Biochemist: The target is phosphopantothenoylcysteine decarboxylase from Malvoideae: MAHPEPQYVQRGKVPMDPPRRKPRILLGACGCVAAVQFASICHCFSEWAEVKAVATPASLHFIDIESLPDNVDLYTDRHEWSCWERGGDNVLHIELYRWADLMVIAPLSANTLAKIAGGICDNLLTCIVRAWDYSKPMFIAPGMNTFTWRNPFTEKHLMLVDELGVSFIPGDDAMAEPTEIHSTVRLYLESRPLPD

The starting design is an 87-residue minibinder: MLFRGQNAEDFAAMAAVLYRLLRAALAEDDSEEISVIAVLTRRLIEVIEEELRNNGSLSDESKAIMREVIADLREFADMIEEYRRRQ

Backbone model:
């Protein structure tokens, strides 16, 4: 026997919206072991969203670049430097955050968390976060182990970042699973209209 | 905190999406997707309960909507437990 639909769904409380464009999602990876899962995260999102990726220099040690989806461009500090050398007027980190409807940093390392909490912007990813328009959602999935999580500095830095309005996707002993990260963000996006 | 800045109507919309995903996953017998939906359901309940407890600015109307959403999310959890017993 089928379960009845919730009352608010049956009443048409949430009317059918017109077709939406694909959301534009900026995915960031920091330098920790959890970044071995970054390609899986990119694959999950690229099936239903436009995805651009940003990687810290340290994260490149862990990311399997060849396993990234073909339709996902990966941006690094070298790309920002290359734009300058060609005499480009645009700043890459500004172009990326203006393009994005939403940012997800997965994994977030303890080192990058500390930089973000302190307002340091010394690489492409941290410059995006420093310049970010916080009327747009930002999600973080920490890639830290249990030992690092118990650290008082980590707790203080998470509190500071929380005050910016950043959403925290918790894991148990490690980073949340790629499917959980993807499904959490998709639930958020499918429940609301895209910004203009 | 997860899902910062959501109002009662936002939570209701999230529950509606979650119900649609649950119905589809049950129809497809997709146990991995059902497990993900179980986690999201539990977390959304926790987020809404925390908002009810901590936000003194909520209107009586908003609180009523949020409590109704929690009741429906608990129904989703019951549907998932029923599915698991049949496995």
């Amino acid at each position: 026997m089928a379960h009845p639909e919730p009352q608010y769904v049956q009443r048409g409380k949430v009317p059918m919206d017109p077709p939406r464009r694909k959301p534009r999602i900026l995915l960031g990876a920091c330098g920790c072991v959890a970044a071995v899962q970054f390609a899986s995260i990119c694959h999950c999102f690229s099936e239903w969203a436009e995805v651009k990726a940003v990687a810290t220099p340290a994260s490149l040690h862990f990311i399997d670049i060849e396993s990234l989806p073909d339709n996902v461009d990966l941006y690094t500090d070298r790309h920002e430097w290359s734009c300058w050398e060609r005499g480009g007027d645009n700043v890459l980190h500004i172009e990326l955050y203006r393009w994005a409807d939403l940012m997800v940093i997965a994994p977030l390392s303890a080192n990058t968390l500390a930089k973000i909490a302190g307002g340091i912007c010394d690489n492409l990813l941290t410059c995006i976060v420093r310049a970010w328009d916080y009327s747009k959602p930002m999600f973080i999935a920490p890639g830290m182990n249990t030992f690092t999580w118990r650290n008082p500095f980590t707790e203080k830095h998470l509190m500071l970042v929380d005050e910016l309005g950043v959403s925290f996707i918790p894991g148990d002993d490690a980073m949340a699973e790629p499917t959980e990260i993807h499904s959490t963000v998709r639930l958020y996006l499918e429940s609301r209209p895209l910004p203009d | 905190m997860l899902f910062r800045g959501q109002n009662a109507e936002d939570f209701a919309a999230m529950a509606a999406v979650l119900y649609r995903l649950l119905r589809a996953a049950l129809a497809e017998d997709d146990s991995e997707e059902i497990s993900v939906i179980a986690v999201l359901t539990r977390r959304l309940i926790e987020v809404i309960e925390e908002e009810l407890r901590n936000n003194g600015s909520l209107s009586d109307e908003s609180k009523a909507i949020m409590r109704e959403v929690i009741a429906d999310l608990r129904e989703f959890a019951d549907m998932i437990e029923e599915y698991r017993r049949r496995q």

Where do they meet?

Structural biologist: The binder's opening loop lies against target strand residues F139, S167 and I169 and reaches D162. Its three helices contact the target's helical stretch from E180 to S191 and its N-terminal segment, including P6 and Y8. All structures and binding effects here are predicted, not measured. Each design is compared with the template, the best so far.

Biochemist: What happens with R to P at binder position 4, A to V at 13 and M to L at 79?

Structural biologist: The design underperforms badly in silico and cannot be placed reliably. Binder R4 makes a salt bridge with target D162 and a backbone hydrogen bond to S167. Proline lacks both the charge and a backbone NH, so it is a plausible culprit, though the other substitutions also alter contact residues.

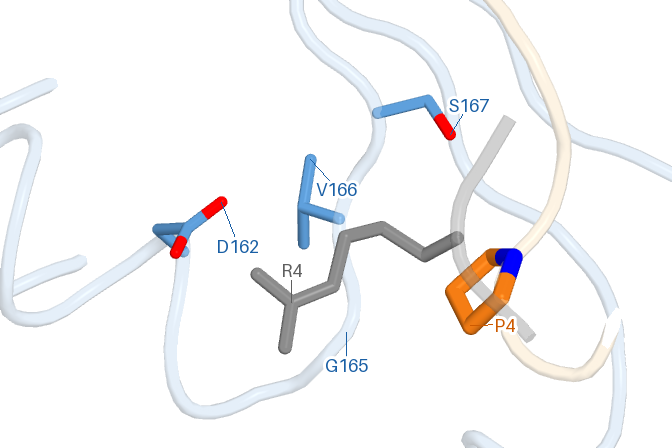
R to P at position 4, overlaid on the template pose near target D162 and S167, with old side chains gray, new ones orange and target residues blue. Each close-up shows one of several predicted models, with close polar atoms joined by dashes; some don't hold up in repeat predictions, and the text doesn't count them.

Biochemist: And L to M at position 2, F to R at 3 and V to M at 36?

Structural biologist: It falls far below the template in silico, with no dependable binding mode. Binder L2 and F3 share a largely nonpolar surface around target F139 and T184. Arginine probably suits that patch poorly, although its effect isn't isolated.

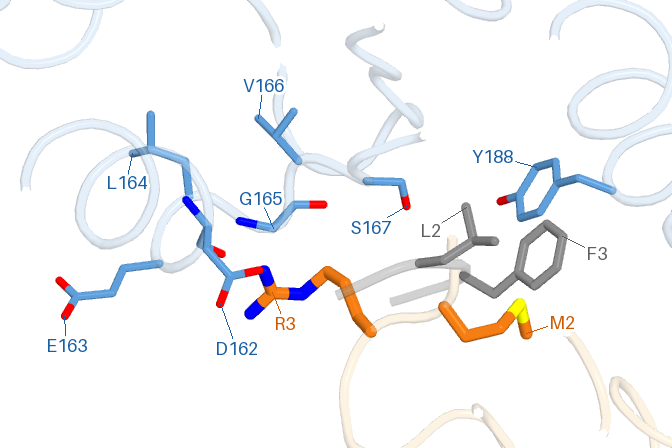
L to M at 2 and F to R at 3, overlaid on the template pose near target S167 and Y188.

Biochemist: R to G at position 4, with L to Y at 21?

Structural biologist: This one roughly ties in silico, so the template stays. Glycine gives up the salt bridge to target D162 and only grazes S167. Meanwhile tyrosine, where leucine had no steady contact, rests against target L187 and hydrogen-bonds to E190. A loss and a gain may be cancelling.

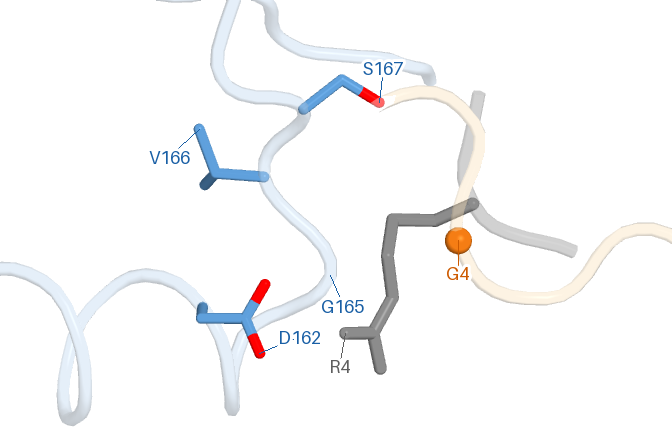
R to G at position 4, beside target D162 and S167.

Biochemist: How about F to V at position 3, R to E at 4 and R to Q at 20?

Structural biologist: It underperforms severely in silico, and its placement is uncertain. Valine offers less surface to target F139 and Y188 than phenylalanine does, while glutamate would put a negative charge beside target D162. Either could hurt.

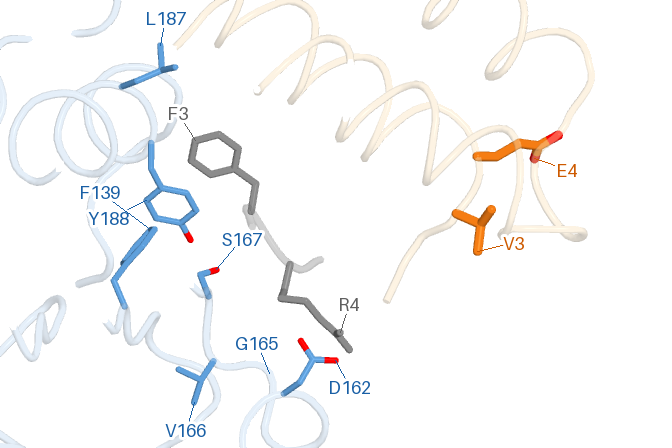
F to V at 3 and R to E at 4, overlaid on the template pose near target F139, D162 and Y188.

Biochemist: Take M to H at position 14, R to M at 20 and F to Q at 76.

Structural biologist: Another large drop in silico, without a trustworthy complex. Binder M14 nestles against target L187, Y188 and S191, and binder F76 against target P6. Making both more polar likely weakens the predicted packing.

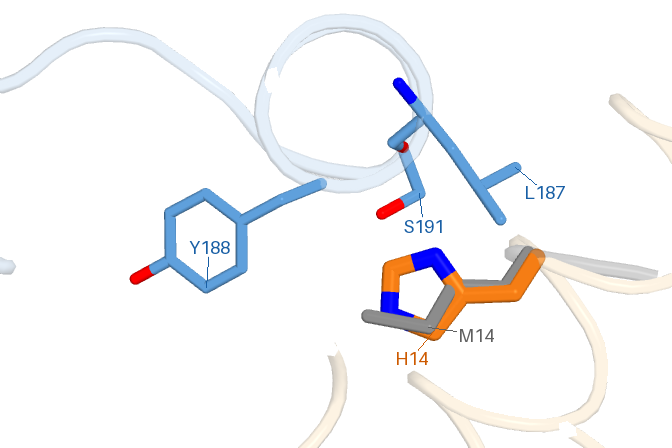
M to H at position 14, overlaid on the template pose near target L187, Y188 and S191.

Biochemist: What about R to A at position 20, S to D at 31 and V to T at 39?

Structural biologist: The design underperforms heavily in silico and finds no convincing pose. The contacts don't explain it: binder R20 and S31 have no steady partner, and V39 only brushes target E180.

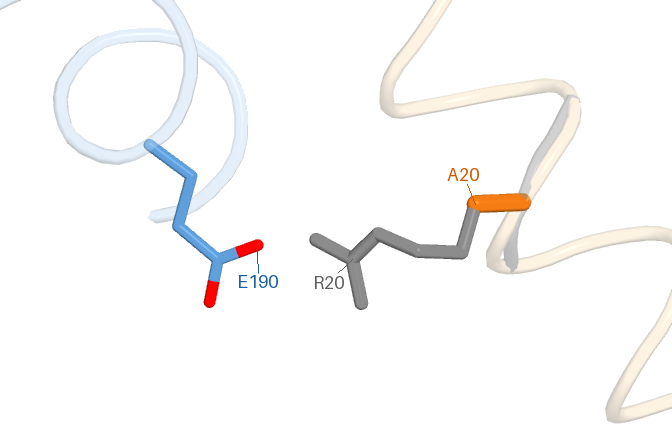
R to A at position 20, overlaid on the template pose near target E190.

Biochemist: L to Y at position 21, with R to Q at 84?

Structural biologist: This outperforms the template in silico and replaces it, carrying both substitutions forward. Binder Y21 again lays its ring against target L187 and E190, with a hydrogen bond to the glutamate, and this time binder R4 is retained. Binder A13 loses target S191, and binder M14 loses target L187. Position 84 has no steady contact before or after, so the tyrosine is the likelier contributor.

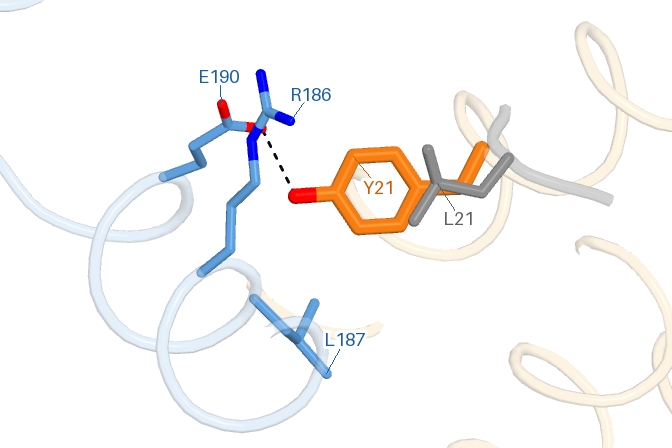
L to Y at position 21, beside target R186, L187 and E190.

Biochemist: Next, M to L at position 1, M to F at 14 and E to K at 82?

Structural biologist: In silico, it underperforms by a wide margin, and the contacts don't show why. Binder position 1 keeps its backbone hydrogen bond to target D162, and F14 keeps target Y188 and S191 while adding R192. Position 82 loses only a faint touch with target H3. A rigid ring may fit less comfortably than flexible methionine.

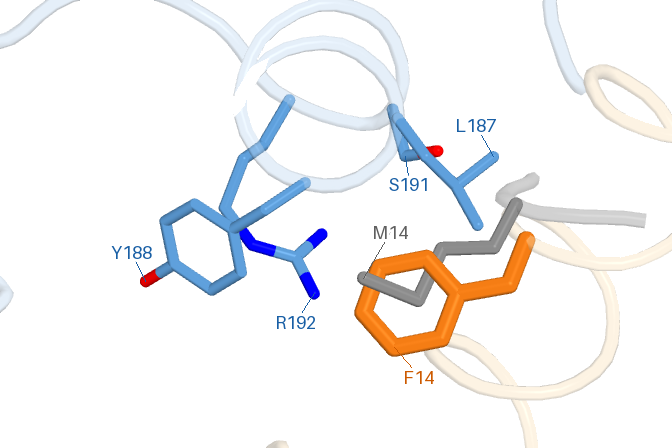
M to F at position 14, beside target Y188, S191 and R192.

Biochemist: M to Q at position 14, V to D at 17 and E to K at 75?

Structural biologist: That underperforms sharply in silico, leaving the pose unresolved. Binder V17 sits against target L187, E190 and S191, so aspartate would bring a charge next to both a leucine and another acid. Glutamine also makes binder position 14 polar beside target Y188.

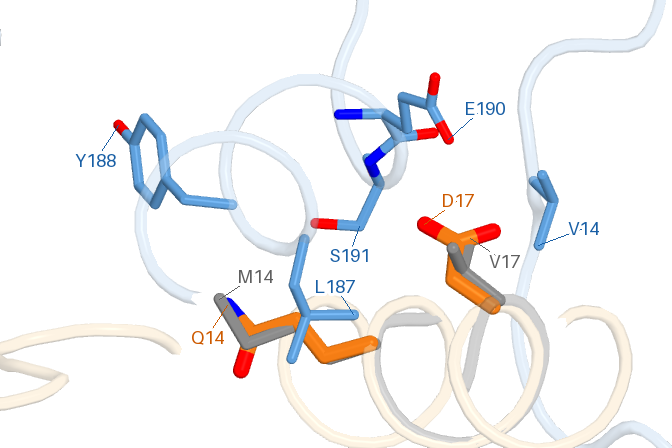
M to Q at 14 and V to D at 17, overlaid on the template pose near target L187, Y188 and E190.

Biochemist: Suppose we take V to Y at position 17, Y to E at 19 and V to L at 39.

Structural biologist: The result is far worse in silico. The binder shifts: its Y17 keeps target L187 and E190 but loses S191, and its E19 loses the tyrosine's contact with target Y8. Binder L39 meets target E180, but binder Y21 loses its contacts, perhaps crowded out by the new ring one helical turn away.

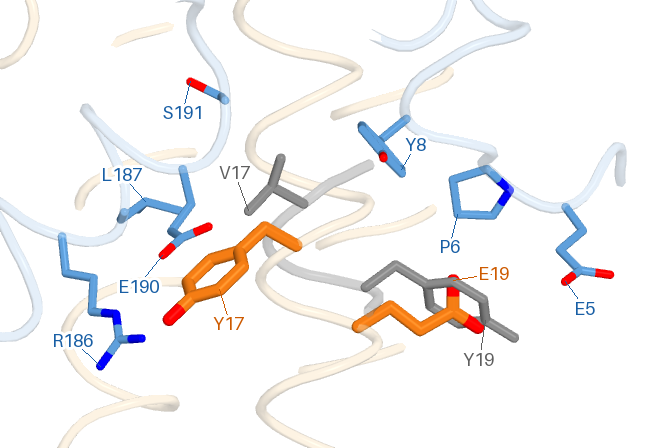
V to Y at 17 and Y to E at 19, with target Y8, L187 and E190.

Biochemist: L to Q at position 2, F to H at 3 and A to N at 16?

Structural biologist: It underperforms greatly in silico, with no credible docking. Polar groups replace the binder's hydrophobic pair against target F139 and T184, which probably makes burial less favorable. Asparagine may also crowd target Y8, where binder A16 fits.

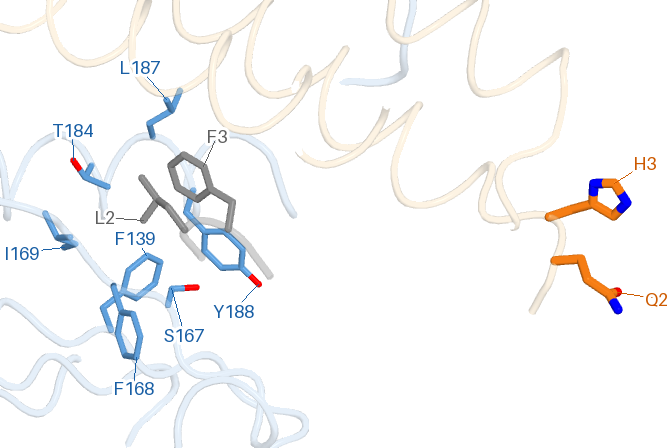
L to Q at 2 and F to H at 3, overlaid on the template pose near target F139, T184 and Y188.

Biochemist: A to E at position 24, I to T at 37 and F to Y at 76?

Structural biologist: Together they outperform the template in silico, and all enter the new one. The contacts say little about why. Binder positions 24 and 37 have no steady partners, and Y76 touches target Y8 more lightly than phenylalanine did. Binder R20 does gain a contact with target M16.

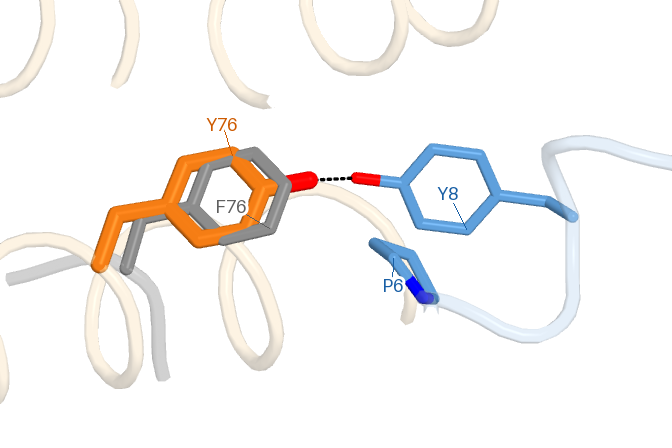
F to Y at position 76, beside target P6 and Y8.

Biochemist: What of Y to L at position 21, R to Q at 23 and V to K at 39?

Structural biologist: This design underperforms substantially in silico. Leucine loses the tyrosine's packing against target L187 and its hydrogen bond to E190, and binder R4 loses its backbone bond to target S167. Binder Q23 just skims target A2. Gains, including salt bridges from binder K39 to target D172 and E180, apparently don't compensate, which fits a useful role for Y21.

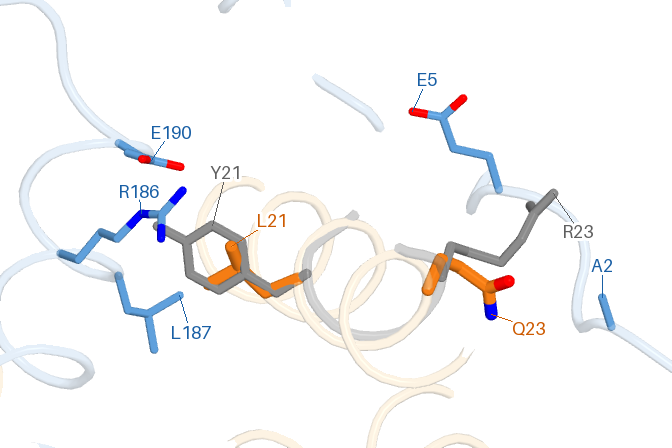
Y to L at 21 and R to Q at 23, with target A2, L187 and E190.

Biochemist: I to V at position 34, V to L at 36 and V to K at 39?

Structural biologist: In silico it comes out about level, and the template stands. Binder L36 reaches target T179 and E180 where valine made only glancing contact, and binder K39 pairs with target D172 and E180. Position 34 stays off the interface. However, the pose shifts and binder R20 loses target M16, possibly offsetting the gains.

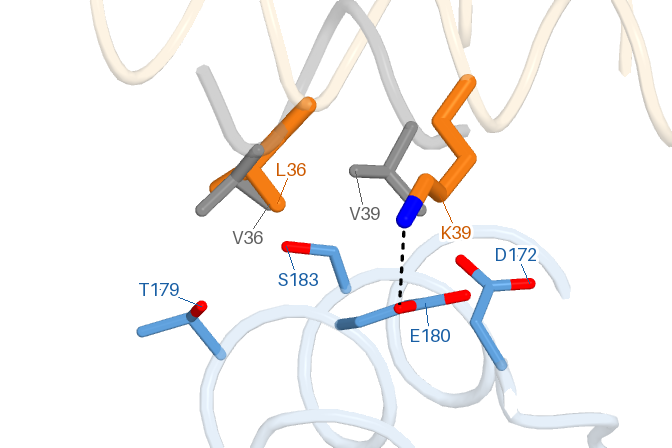
V to L at 36 and V to K at 39, with target D172, T179 and E180.

Biochemist: And V to L at position 36, V to K at 39 and E to H at 50?

Structural biologist: This combination outperforms the template in silico and succeeds it. The longer binder L36 again meets target T179 and E180, while binder K39 adds a salt bridge to E180 that valine cannot make. Binder A16 gains target Y8, though binder R20 again loses target M16. Neither binder position 50 nor 34 has a steady contact, so the difference from the previous design is unexplained, and the pair can't take sole credit.

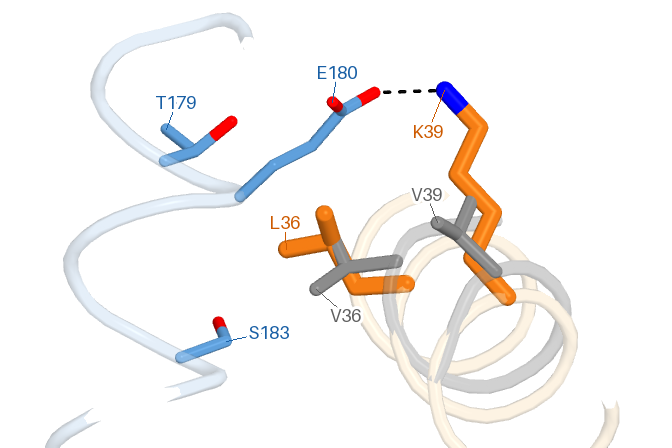
V to L at 36 and V to K at 39, with target T179, E180 and S183.

Biochemist: A to S at position 16, L to D at 18 and Y to M at 76?

Structural biologist: It underperforms drastically in silico, with no reliable placement. Aspartate puts a charge where binder L18 meets target L187, which is probably costly. Methionine cannot reproduce the hydrogen bond that binder Y76 now makes to target Y8, and serine adds polarity beside target Y8 and V14.

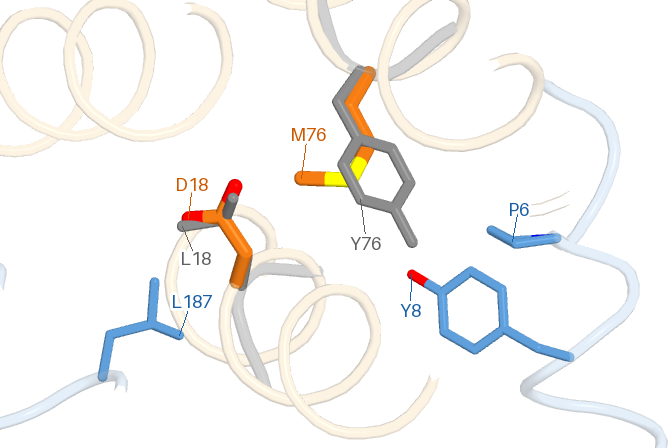
L to D at 18 and Y to M at 76, overlaid on the template pose near target P6, Y8 and L187.

Biochemist: L to M at position 18, with L to F at 40?

Structural biologist: The pair ends up far behind the template in silico. Binder M18 keeps target L187, but binder F40 trades that contact for target E180, while still meeting S183 and T184. Binder L2 loses target F139 and T184, and binder A15 loses target Y8. The bulkier ring may be displacing the opening loop.

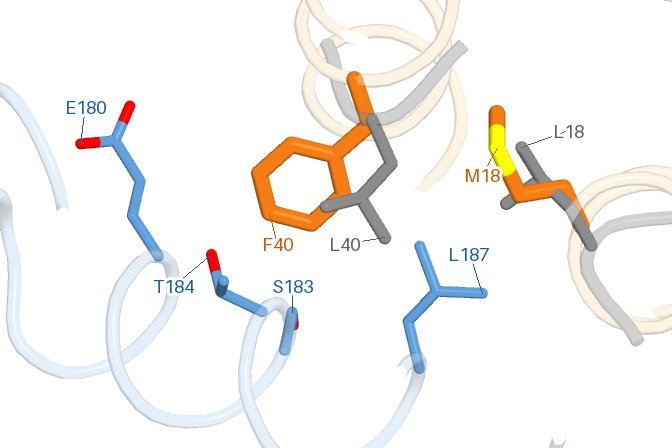
L to M at 18 and L to F at 40, with target E180, T184 and L187.

Biochemist: Which design is best overall?

Structural biologist: The one that introduces H50 alongside L36 and K39, also inheriting Y21, E24, T37, Y76 and Q84. It far outperforms the start in silico, with a confidently predicted interface: MLFRGQNAEDFAAMAAVLYRYLREALAEDDSEEISLTAKLTRRLIEVIEHELRNNGSLSDESKAIMREVIADLREYADMIEEYQRRQ

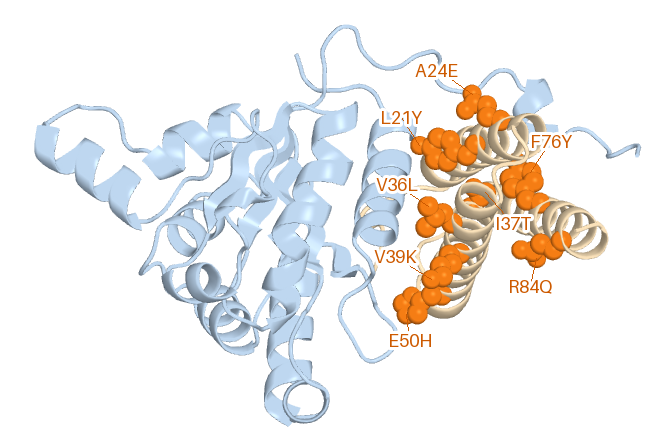
The final complex, with the target pale blue, the binder pale orange and side chains changed from the start as orange spheres.

Biochemist: So what does this target want from a binder?

Structural biologist: The predictions favor a hydrophobic center: binder L2 and F3 against target F139 and T184, and binder M14, V17, L18 and L40 around target L187. At the edges, they favor positive side chains facing acids, with binder R4 at target D162, binder R20 at target E190, and binder K39 and R43 at target E180, flanked by binder L36. Tyrosine suits binder position 21, hydrogen-bonding to target E190, and is accommodated at 76, beside target P6 and Y8.

They disfavor polar or charged residues in that center, proline or glutamate at binder position 4, and bulky rings at 14, 17 or 40. Since every design changes several residues at once, these single-position preferences remain inferences.